The site on azurin, a small copper protein, posed a mixed chemical problem. Much of it was made of loops, where methionines and other nonpolar side chains lay among exposed backbone groups and a few charges. A binder had to cover the greasy parts without leaving polar groups stranded away from both water and a partner.

The target was azurin from Alkalisalibacterium limincola: MESKMKLAAKLSILAAGLLASQFAFAANCSLTIDSNDAMQFSTDALTVDASCSEVELTLTHSGTLPRNAMGHNWVLATDADAQAAYQDGMQAGIDNEYVKPGDTRVIAYTPVIGGGESTTITFSLDQLEVGGKYTFFCSFPGHFALMKGQFHVTDGG

The starting design was a 94-residue minibinder: DKLEEIRKLILEALEIKDKKKAKKQAKKIRDILEDYGEEIDEEIAKDFEFMFEQLSKEDSKEVIKAMVKDSKSEKALEVYYLLVEYLIELYDEE

Modelled complex:
């Protein structure tokens, strides 16, 4: 019955090979960032792999202050556009989530949330590039200088 | 440390009910902060103007309290200076 033993050994080798390939690193397309009453994001950098066709971004607010006093959103633009998008967003008012309606410089944004709240958005990476220069920020009036960071799109990193 | 002492003084000032006493303590804290000689980033200062122009006086006090309690930034001295400047102005208006 040597042929059965040889077949079993071959199947074991194939199974081990398949298990080894299953340990490949999986891309993370879901991001979470916190914010607080000290006017801070929990990080100044976010990274997503270019293989993600869409990104799911969750913003949380761990504070207690209300939306109209210490509200936070998460707004994404190119580095070149971020300051102008902020200034126009500030003028757009809280009823527009501090984002100018129809602003093509804004790649994605969340609603403004208050303490104890969270919000989730999904946006496409189709218009973003590996190594591109992107800024995320809060556009609530007065929050931009202290609440901004870099959004990185990487290839296998 | 010195940052924790300043935080405590600001929080104490926010609890003082007598406006003249509270303003006097806020001015003392500002003098302490000025002795550190921290440069003020103009972008941050402009943003704080935008923020406090939008807030009610009551909300402004709650925001100052929360930011002082929870600040972890290496920019904490600069932030505290700007908050204390606004707190002094708030007592002038009352």
């Amino acid at each position: 019955m040597e042929s059965k033993m040889k077949l079993a050994a071959k199947l074991s080798i194939l199974a081990a090979g398949l298990l080894a390939s299953q340990f490949a690193f999986a891309a993370n397309c879901s991001l979470t960032i916190d914010s607080n009453d000290a006017m801070q994001f929990s990080t100044d950098a976010l990274t997503v792999d270019a293989s993600c066709s869409e990104v799911e971004l969750t913003l949380t607010h761990s504070g207690t202050l209300p939306r109209n006093a210490m509200g936070h959103n998460w707004v994404l633009a190119t580095d070149a556009d971020a300051q102008a998008a902020y200034q126009d967003g500030m003028q757009a008012g809280i009823d527009n989530e501090y984002v100018k309606p129809g602003d093509t410089r804004v790649i994605a944004y969340t609603p403004v949330i208050g303490g104890g709240e969270s919000t989730t958005i999904t946006f496409s990476l189709d218009q973003l590039e590996v190594g591109g220069k992107y800024t995320f920020f809060c556009s609530f009036p007065g929050h931009f200088a202290l609440m901004k960071g870099q959004f990185h799109v990487t290839d296998g990193g | 440390d010195k940052l924790e002492e300043i935080r405590k003084l600001i929080l104490e000032a926010l609890e003082i009910k007598d406006k003249k006493k509270a303003k006097k303590q806020a001015k003392k804290i500002r003098d302490i902060l000025e002795d550190y000689g921290e440069e003020i980033d103009e972008e941050i200062a402009k943003d704080f103007e935008f923020m406090f122009e939008q807030l009610s006086k009551e909300d402004s006090k709650e925001v100052i309290k929360a930011m002082v309690k929870d600040s972890k930034s290496e920019k904490a001295l600069e932030v505290y200076y700007l908050l204390v400047e606004y707190l002094i102005e708030l007592y002038d208006e009352e």

All structures and binding effects here were predicted by computer, and none was measured in a laboratory.

The binder met azurin mainly through helices 3 and 4. On helix 3, Glu43 formed a salt bridge with target Lys148, while Asp47 hydrogen-bonded to target Tyr86 and the backbone of Phe144 and Ala145. The binder's Phe48, Met51 and Met67 gathered around azurin's Met39. Each candidate was built on the best design so far, called the reference, which began as this starting design.

## Candidate 1

When E43R and F48W were applied, contact with the target was predicted to weaken. Arg43 gave up the salt bridge to target Lys148 and lay against Gln83 instead. Trp48 kept azurin's Met39 and Leu146 and added a hydrogen bond to the Gly142 backbone, but the binder's Asp47 lost its bond to target Phe144. The new bond may not have repaid those losses.

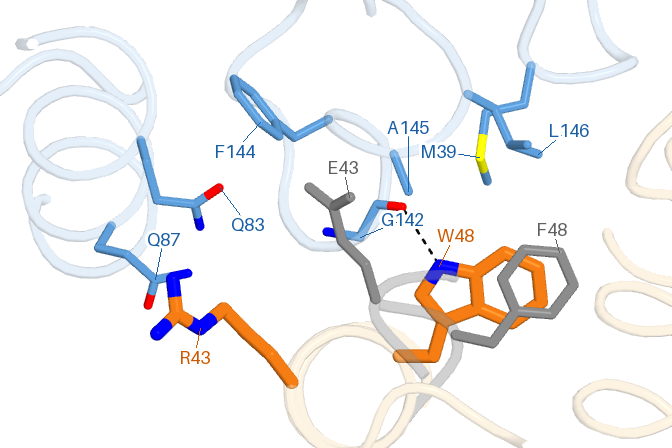
F48W and E43R near target Met39, Gln83, Gly142 and Leu146, with old side chains in gray, new ones in orange and target residues in blue. Each close-up shows one of several predicted models, with close polar atoms joined by dashes; a bond that most other predictions lack is treated as absent in the text.

## Candidate 2

Relative to the reference, I10A, I32V, K57P and S71Y left the modelled interaction about as strong as before. The first three positions had no lasting contact with azurin. Ser71 had only grazed the target, whereas Tyr71 rested on its Gln40 and Leu146. The extra contact brought no net benefit in this combination, and the starting design remained the reference.

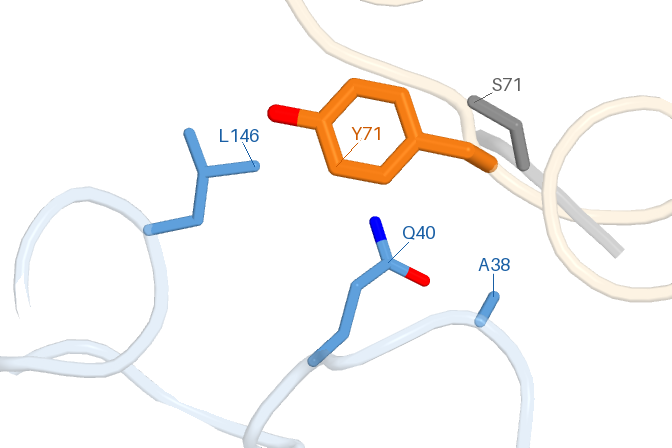
S71Y beside target Ala38, Gln40 and Leu146.

## Candidate 3

With D47A, F50L, A66M and K72R, predicted binding went down sharply. Ala47 could make none of the aspartate's side-chain hydrogen bonds and touched only target Gly142. The binder shifted, and its Glu43 lost the salt bridge. Leu50 still met target Met90, Met66 added Leu65, and Arg72 stayed peripheral. Removing the polar anchor at 47 seemed the likeliest cause, although it was not tested alone.

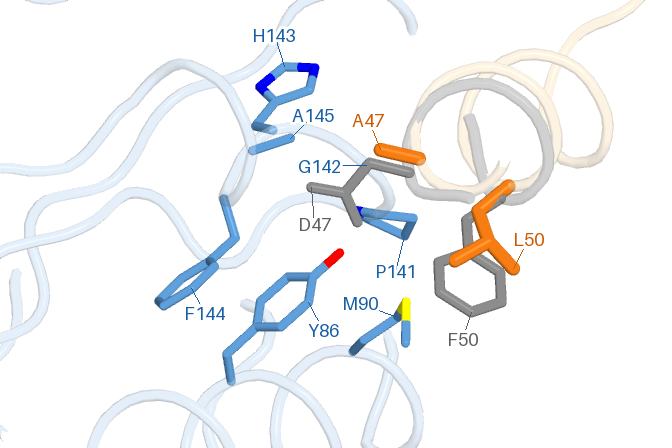
D47A and F50L near target Tyr86, Met90, Gly142, Phe144 and Ala145.

## Candidate 4

The L55M, E62Q mutant was expected to bind far less avidly than the reference. Leu55 had sat against target Ala69, which the more flexible methionine hardly reached. Position 62 only brushed target Leu65 in either form. The binder's Asp47 also lost contact with Ala145 on azurin, though new contacts appeared elsewhere. These modest changes did not explain so large a drop.

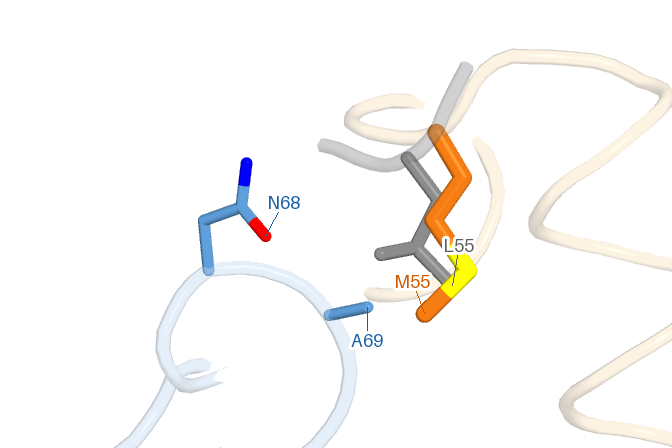
L55M beside target Asn68 and Ala69.

## Candidate 5

Our model suggested that D47N, F50M, M51L and L55Q hindered recognition of the target. Asn47 kept the hydrogen bonds but lacked the charge, and Met50 still reached target Met90. Leu51 lost close contact with target Met39, while Gln55 traded nonpolar contact with Ala69 for a bond to its backbone. Preserving the hydrogen bonds at 47 was evidently not enough, perhaps because the nonpolar fit had loosened.

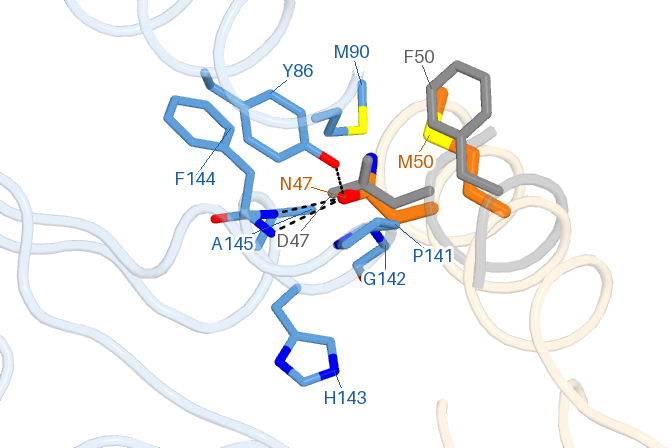
D47N and F50M near target Tyr86, Met90, Phe144 and Ala145.

## Candidate 6

When E43H, F48L, M67F and S71I were introduced, modelled contact with azurin weakened greatly. His43 made no salt bridge, and the smaller Leu48 no longer reached target Leu146. Phe67 picked up that leucine but let go of target Met70, while Ile71 remained marginal. A rigid ring may have followed this surface less well than methionine, though the losses at 43 and 48 could have mattered as much.

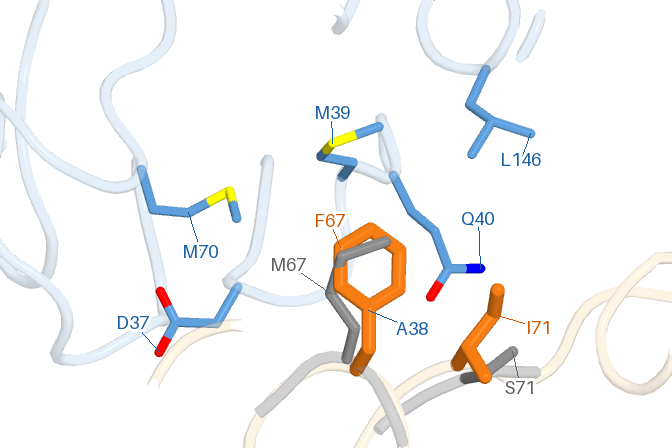
M67F and S71I near target Ala38, Met39, Gln40, Met70 and Leu146.

## Candidate 7

Relative to the reference, Q54I and S73G made the predicted interaction stronger. Gln54 had touched target Pro141, and Ile54 covered both that proline and Phe140. Gly73 dropped a faint contact with target Gln40. A branched hydrocarbon against two nonpolar rings was a plausible source of the gain, but the glycine could have helped by relaxing its loop. Both substitutions were carried into the new reference.

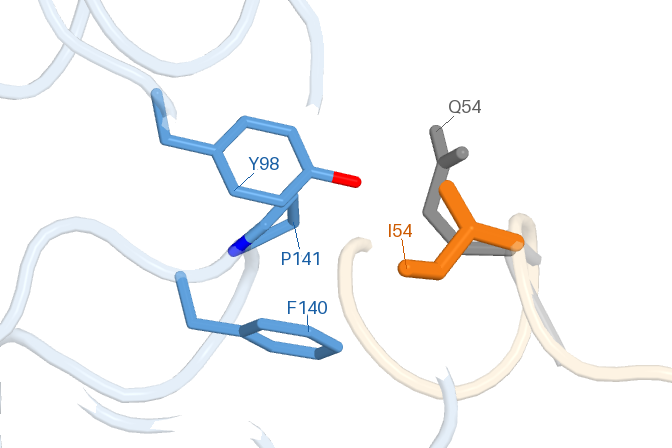
Q54I beside target Phe140 and Pro141.

## Candidate 8

With D47N, F50I, V63I and A66Y, computed binding fell steeply. Asn47 kept its bonds to target Tyr86 and Phe144 but lost the one to Ala145. Ile50 no longer reached target Met90, and Ile63 exchanged Met70 for Leu65. The bulky Tyr66 added target Thr64. Helix 4 thus found new contacts, but these apparently could not offset two uncovered methionines and a thinner polar network.

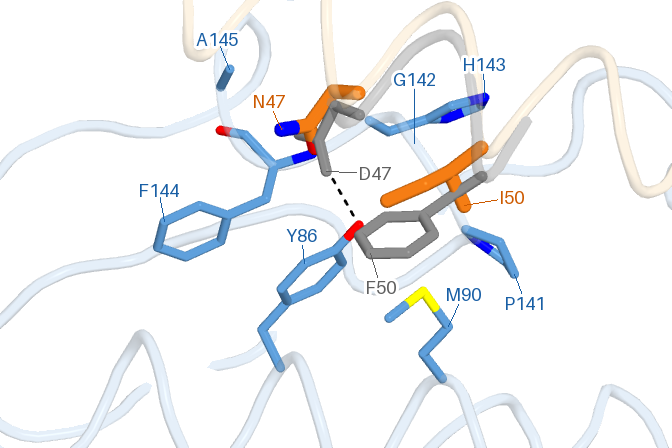
D47N and F50I near target Tyr86, Met90, Pro141 and Ala145.

## Candidate 9

The F50M, V63I, M67I, E85N mutant was predicted to bind much less avidly than the reference. Met67 had nestled against azurin's Ala38, Met39 and Met70, which the shorter, branched Ile67 only skimmed. Met50 held target Met90 but lost Pro141. Ile63 kept the valine's partners, and position 85 stayed off the interface. Lost reach at 67 offered the clearest explanation, with position 50 possibly contributing.

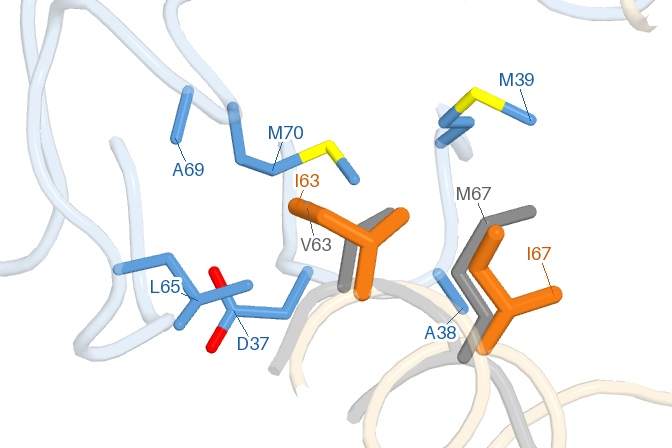
M67I and V63I near target Ala38, Met39, Ala69 and Met70.

## Candidate 10

Our model indicated that E43D and F48V impaired recognition of azurin. Asp43 retained the negative charge but, one methylene shorter, formed no salt bridge with target Lys148. Val48 lost both of the phenylalanine's partners, target Met39 and Leu146. Each substitution shortened a side chain that seemed to need its length, and their costs could not be separated.

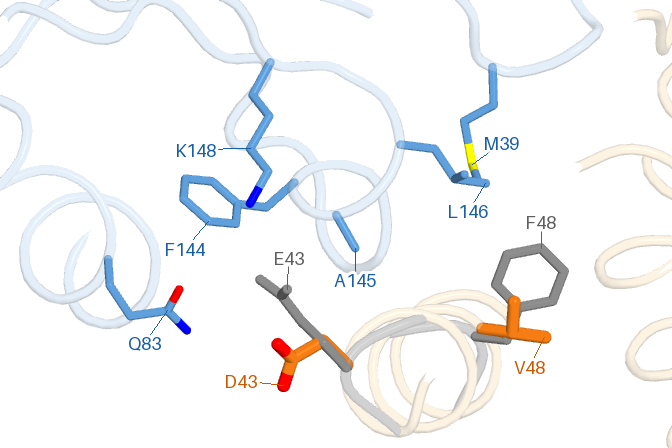
E43D and F48V near target Met39, Leu146 and Lys148.

## Candidate 11

When E43Q, D47E, M51L and A66L were applied, contact with the target was expected to weaken substantially. Glu47 reproduced the aspartate's contacts, and Leu51 and Leu66 kept their predecessors' partners. The neutral Gln43, however, lost the salt bridge, and the binder's Ile44 and Val63 came away from target Ala145 and Ala69. Length without charge appeared insufficient at 43, though the longer Glu47 may also have nudged the helix.

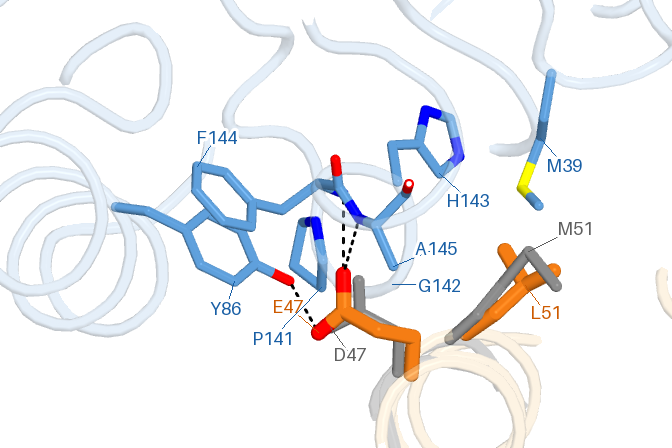
D47E and M51L near target Met39, Tyr86, Phe144 and Ala145.

## Candidate 12

Compared with the reference, E43V, I44H, F50L and L55A made the modelled interaction far weaker. Val43 could not pair with target Lys148, and Leu50 left Met90 for contact with Pro141 and Gly142. His44 and Ala55 kept the existing partners. The binder's Asp47, although unchanged, lost its bonds to target Tyr86 and Phe144, suggesting that its network depended on how its neighbors seated the helix.

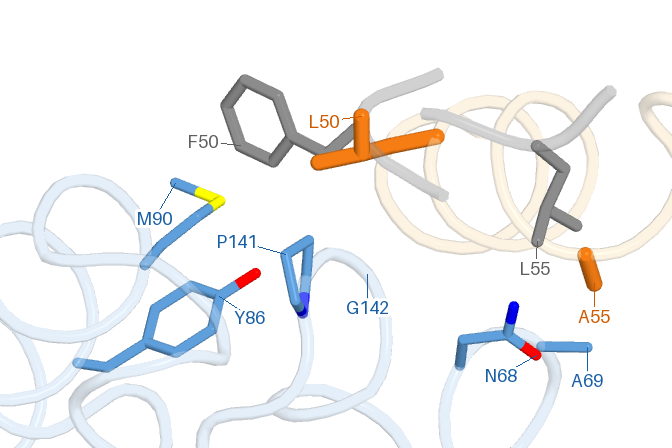
F50L and L55A near target Ala69, Tyr86, Met90 and Pro141.

## Candidate 13

With E43D, I54V, L55K and K75M, predicted binding went down. Asp43 again fell short of target Lys148. Val54, just one carbon smaller than isoleucine, lost both Phe140 and Pro141 on azurin. Lys55 bonded to the target's Ala69 backbone in place of the leucine's nonpolar contact, and Met75 remained peripheral. The result was consistent with reach mattering at both 43 and 54.

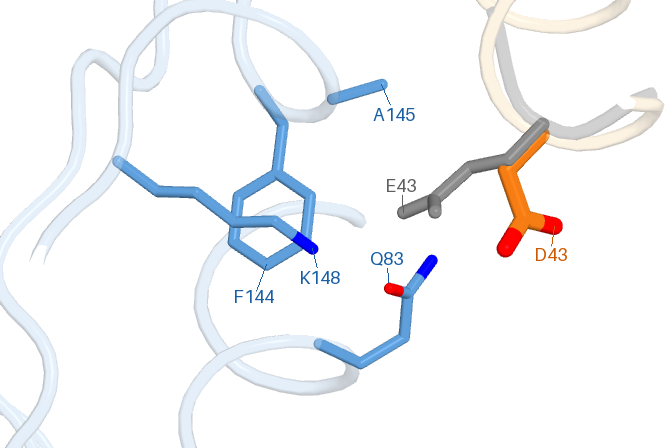
E43D near target Ala145 and Lys148.

## Candidate 14

The V63L, A66N, K75M, V79W mutant was computed to bind far less avidly than the reference. Leu63 lost target Ala69, Asn66 lost Asp37, and Met75 made only a glancing contact. Trp79 reached azurin's Met39 and Leu146, while the binder's Phe48 lost those very residues. The large indole probably displaced the phenylalanine, so the added bulk merely competed for surface already covered.

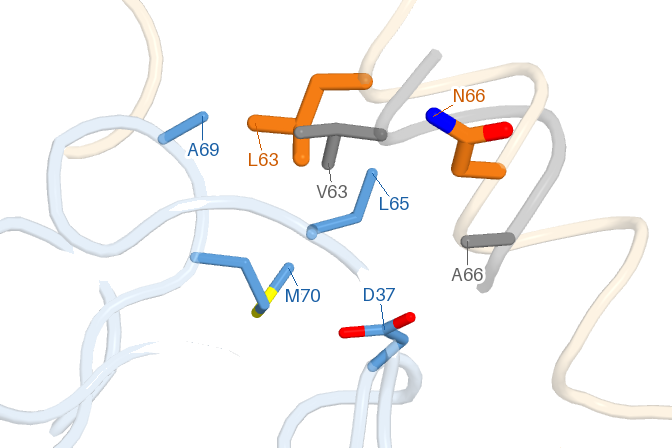
V63L and A66N near target Asp37, Leu65, Ala69 and Met70.

## Candidate 15

Our model suggested that E43R, L55F, D59E and A66M severely hindered recognition. Arg43 put a positive charge close to target Lys148, presumably replacing attraction with repulsion. Phe55 added target Phe140 and Met66 kept the alanine's partners, but Glu59 lost Ala69. The binder's Val63 and Met67 also slipped off target Met70 and Ala38, so the disturbance extended to helix 4.

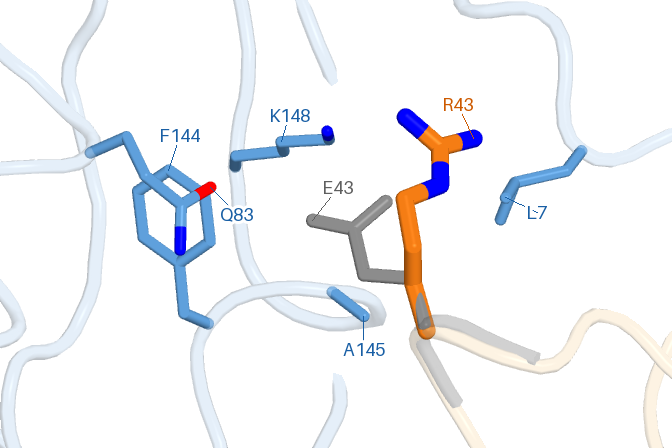
E43R near target Ala145 and Lys148.

## Candidate 16

When D1S, F50Y, S71Y and E93S were applied, contact with azurin was predicted to strengthen. Tyr50 kept the aromatic ring against target Met90 and Pro141, with no new hydrogen bond evident. Tyr71 settled on target Gln40, and the two serines lay off the interface, where each removed a negative charge. S71Y had also appeared in the neutral candidate 2, so the contacts did not settle which substitution helped. All four entered the new reference.

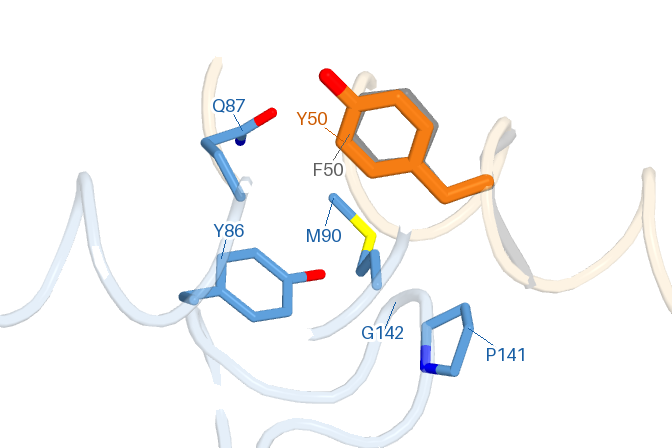
F50Y near target Tyr86, Met90 and Pro141.

## Candidate 17

Relative to that reference, E43S, D47M, L55Y and Y71L made the computed interaction much weaker. Ser43 lost steady contact with azurin altogether. Met47 lay against target Gly142, Phe144 and Ala145 but made none of the aspartate's hydrogen bonds. Tyr55 added a bond to the target's Ala69 backbone, and Leu71 still met Gln40. Losing both carboxylates probably outweighed the new bond.

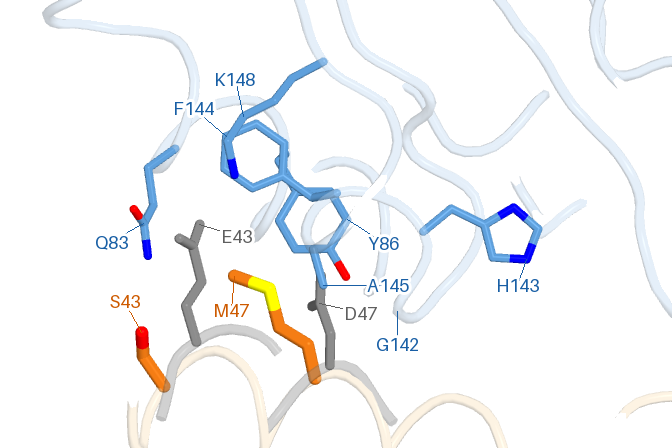
D47M and E43S near target Tyr86, Phe144, Ala145 and Lys148.

## What the predictions favored

The best design was candidate 16, which carried D1S, F50Y, Q54I, S71Y, S73G and E93S. It had a confidently modelled interface and was predicted to bind better than the start.

Its sequence was: SKLEEIRKLILEALEIKDKKKAKKQAKKIRDILEDYGEEIDEEIAKDFEYMFEILSKEDSKEVIKAMVKDYKGEKALEVYYLLVEYLIELYDSE

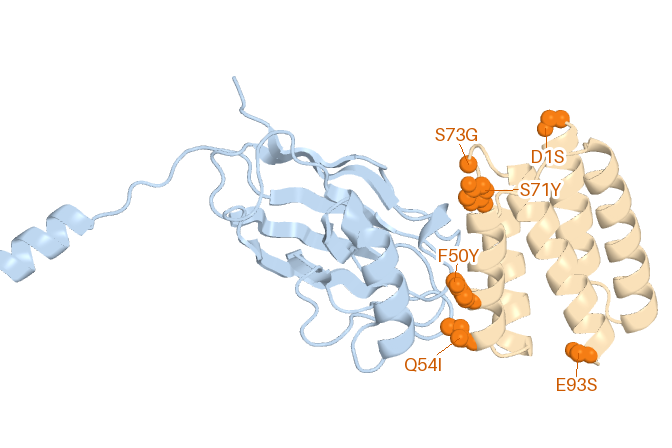
The final complex, with azurin in pale blue, the binder in pale orange and side chains that differ from the start as orange spheres.

Because substitutions always came in groups, the preferences at single positions remained inferences. The predictions favored two carboxylates on the binder's helix 3. Glu43 had both the charge and the length to pair with target Lys148, and Asp47 bonded to target Tyr86 and the backbone of Phe144 and Ala145. Every candidate that replaced either one fared worse.

Around them, the models favored nonpolar side chains of the right reach. Phe48 covered azurin's Met39 and Leu146, an aromatic ring at 50 spanned Met90 and Pro141, and Ile54 met Phe140 and Pro141. The binder's flexible Met51 and Met67 enclosed target Met39, while Leu55 and Val63 flanked target Ala69. Tyrosine at 71 was accommodated beside target Gln40, though its benefit was uncertain.

The changes to avoid, on these predictions, were a positive charge facing target Lys148, loss of hydrogen bonding at binder position 47, shorter side chains at 43, 48, 54 or 67, and bulk at 79 that could crowd out the binder's Phe48.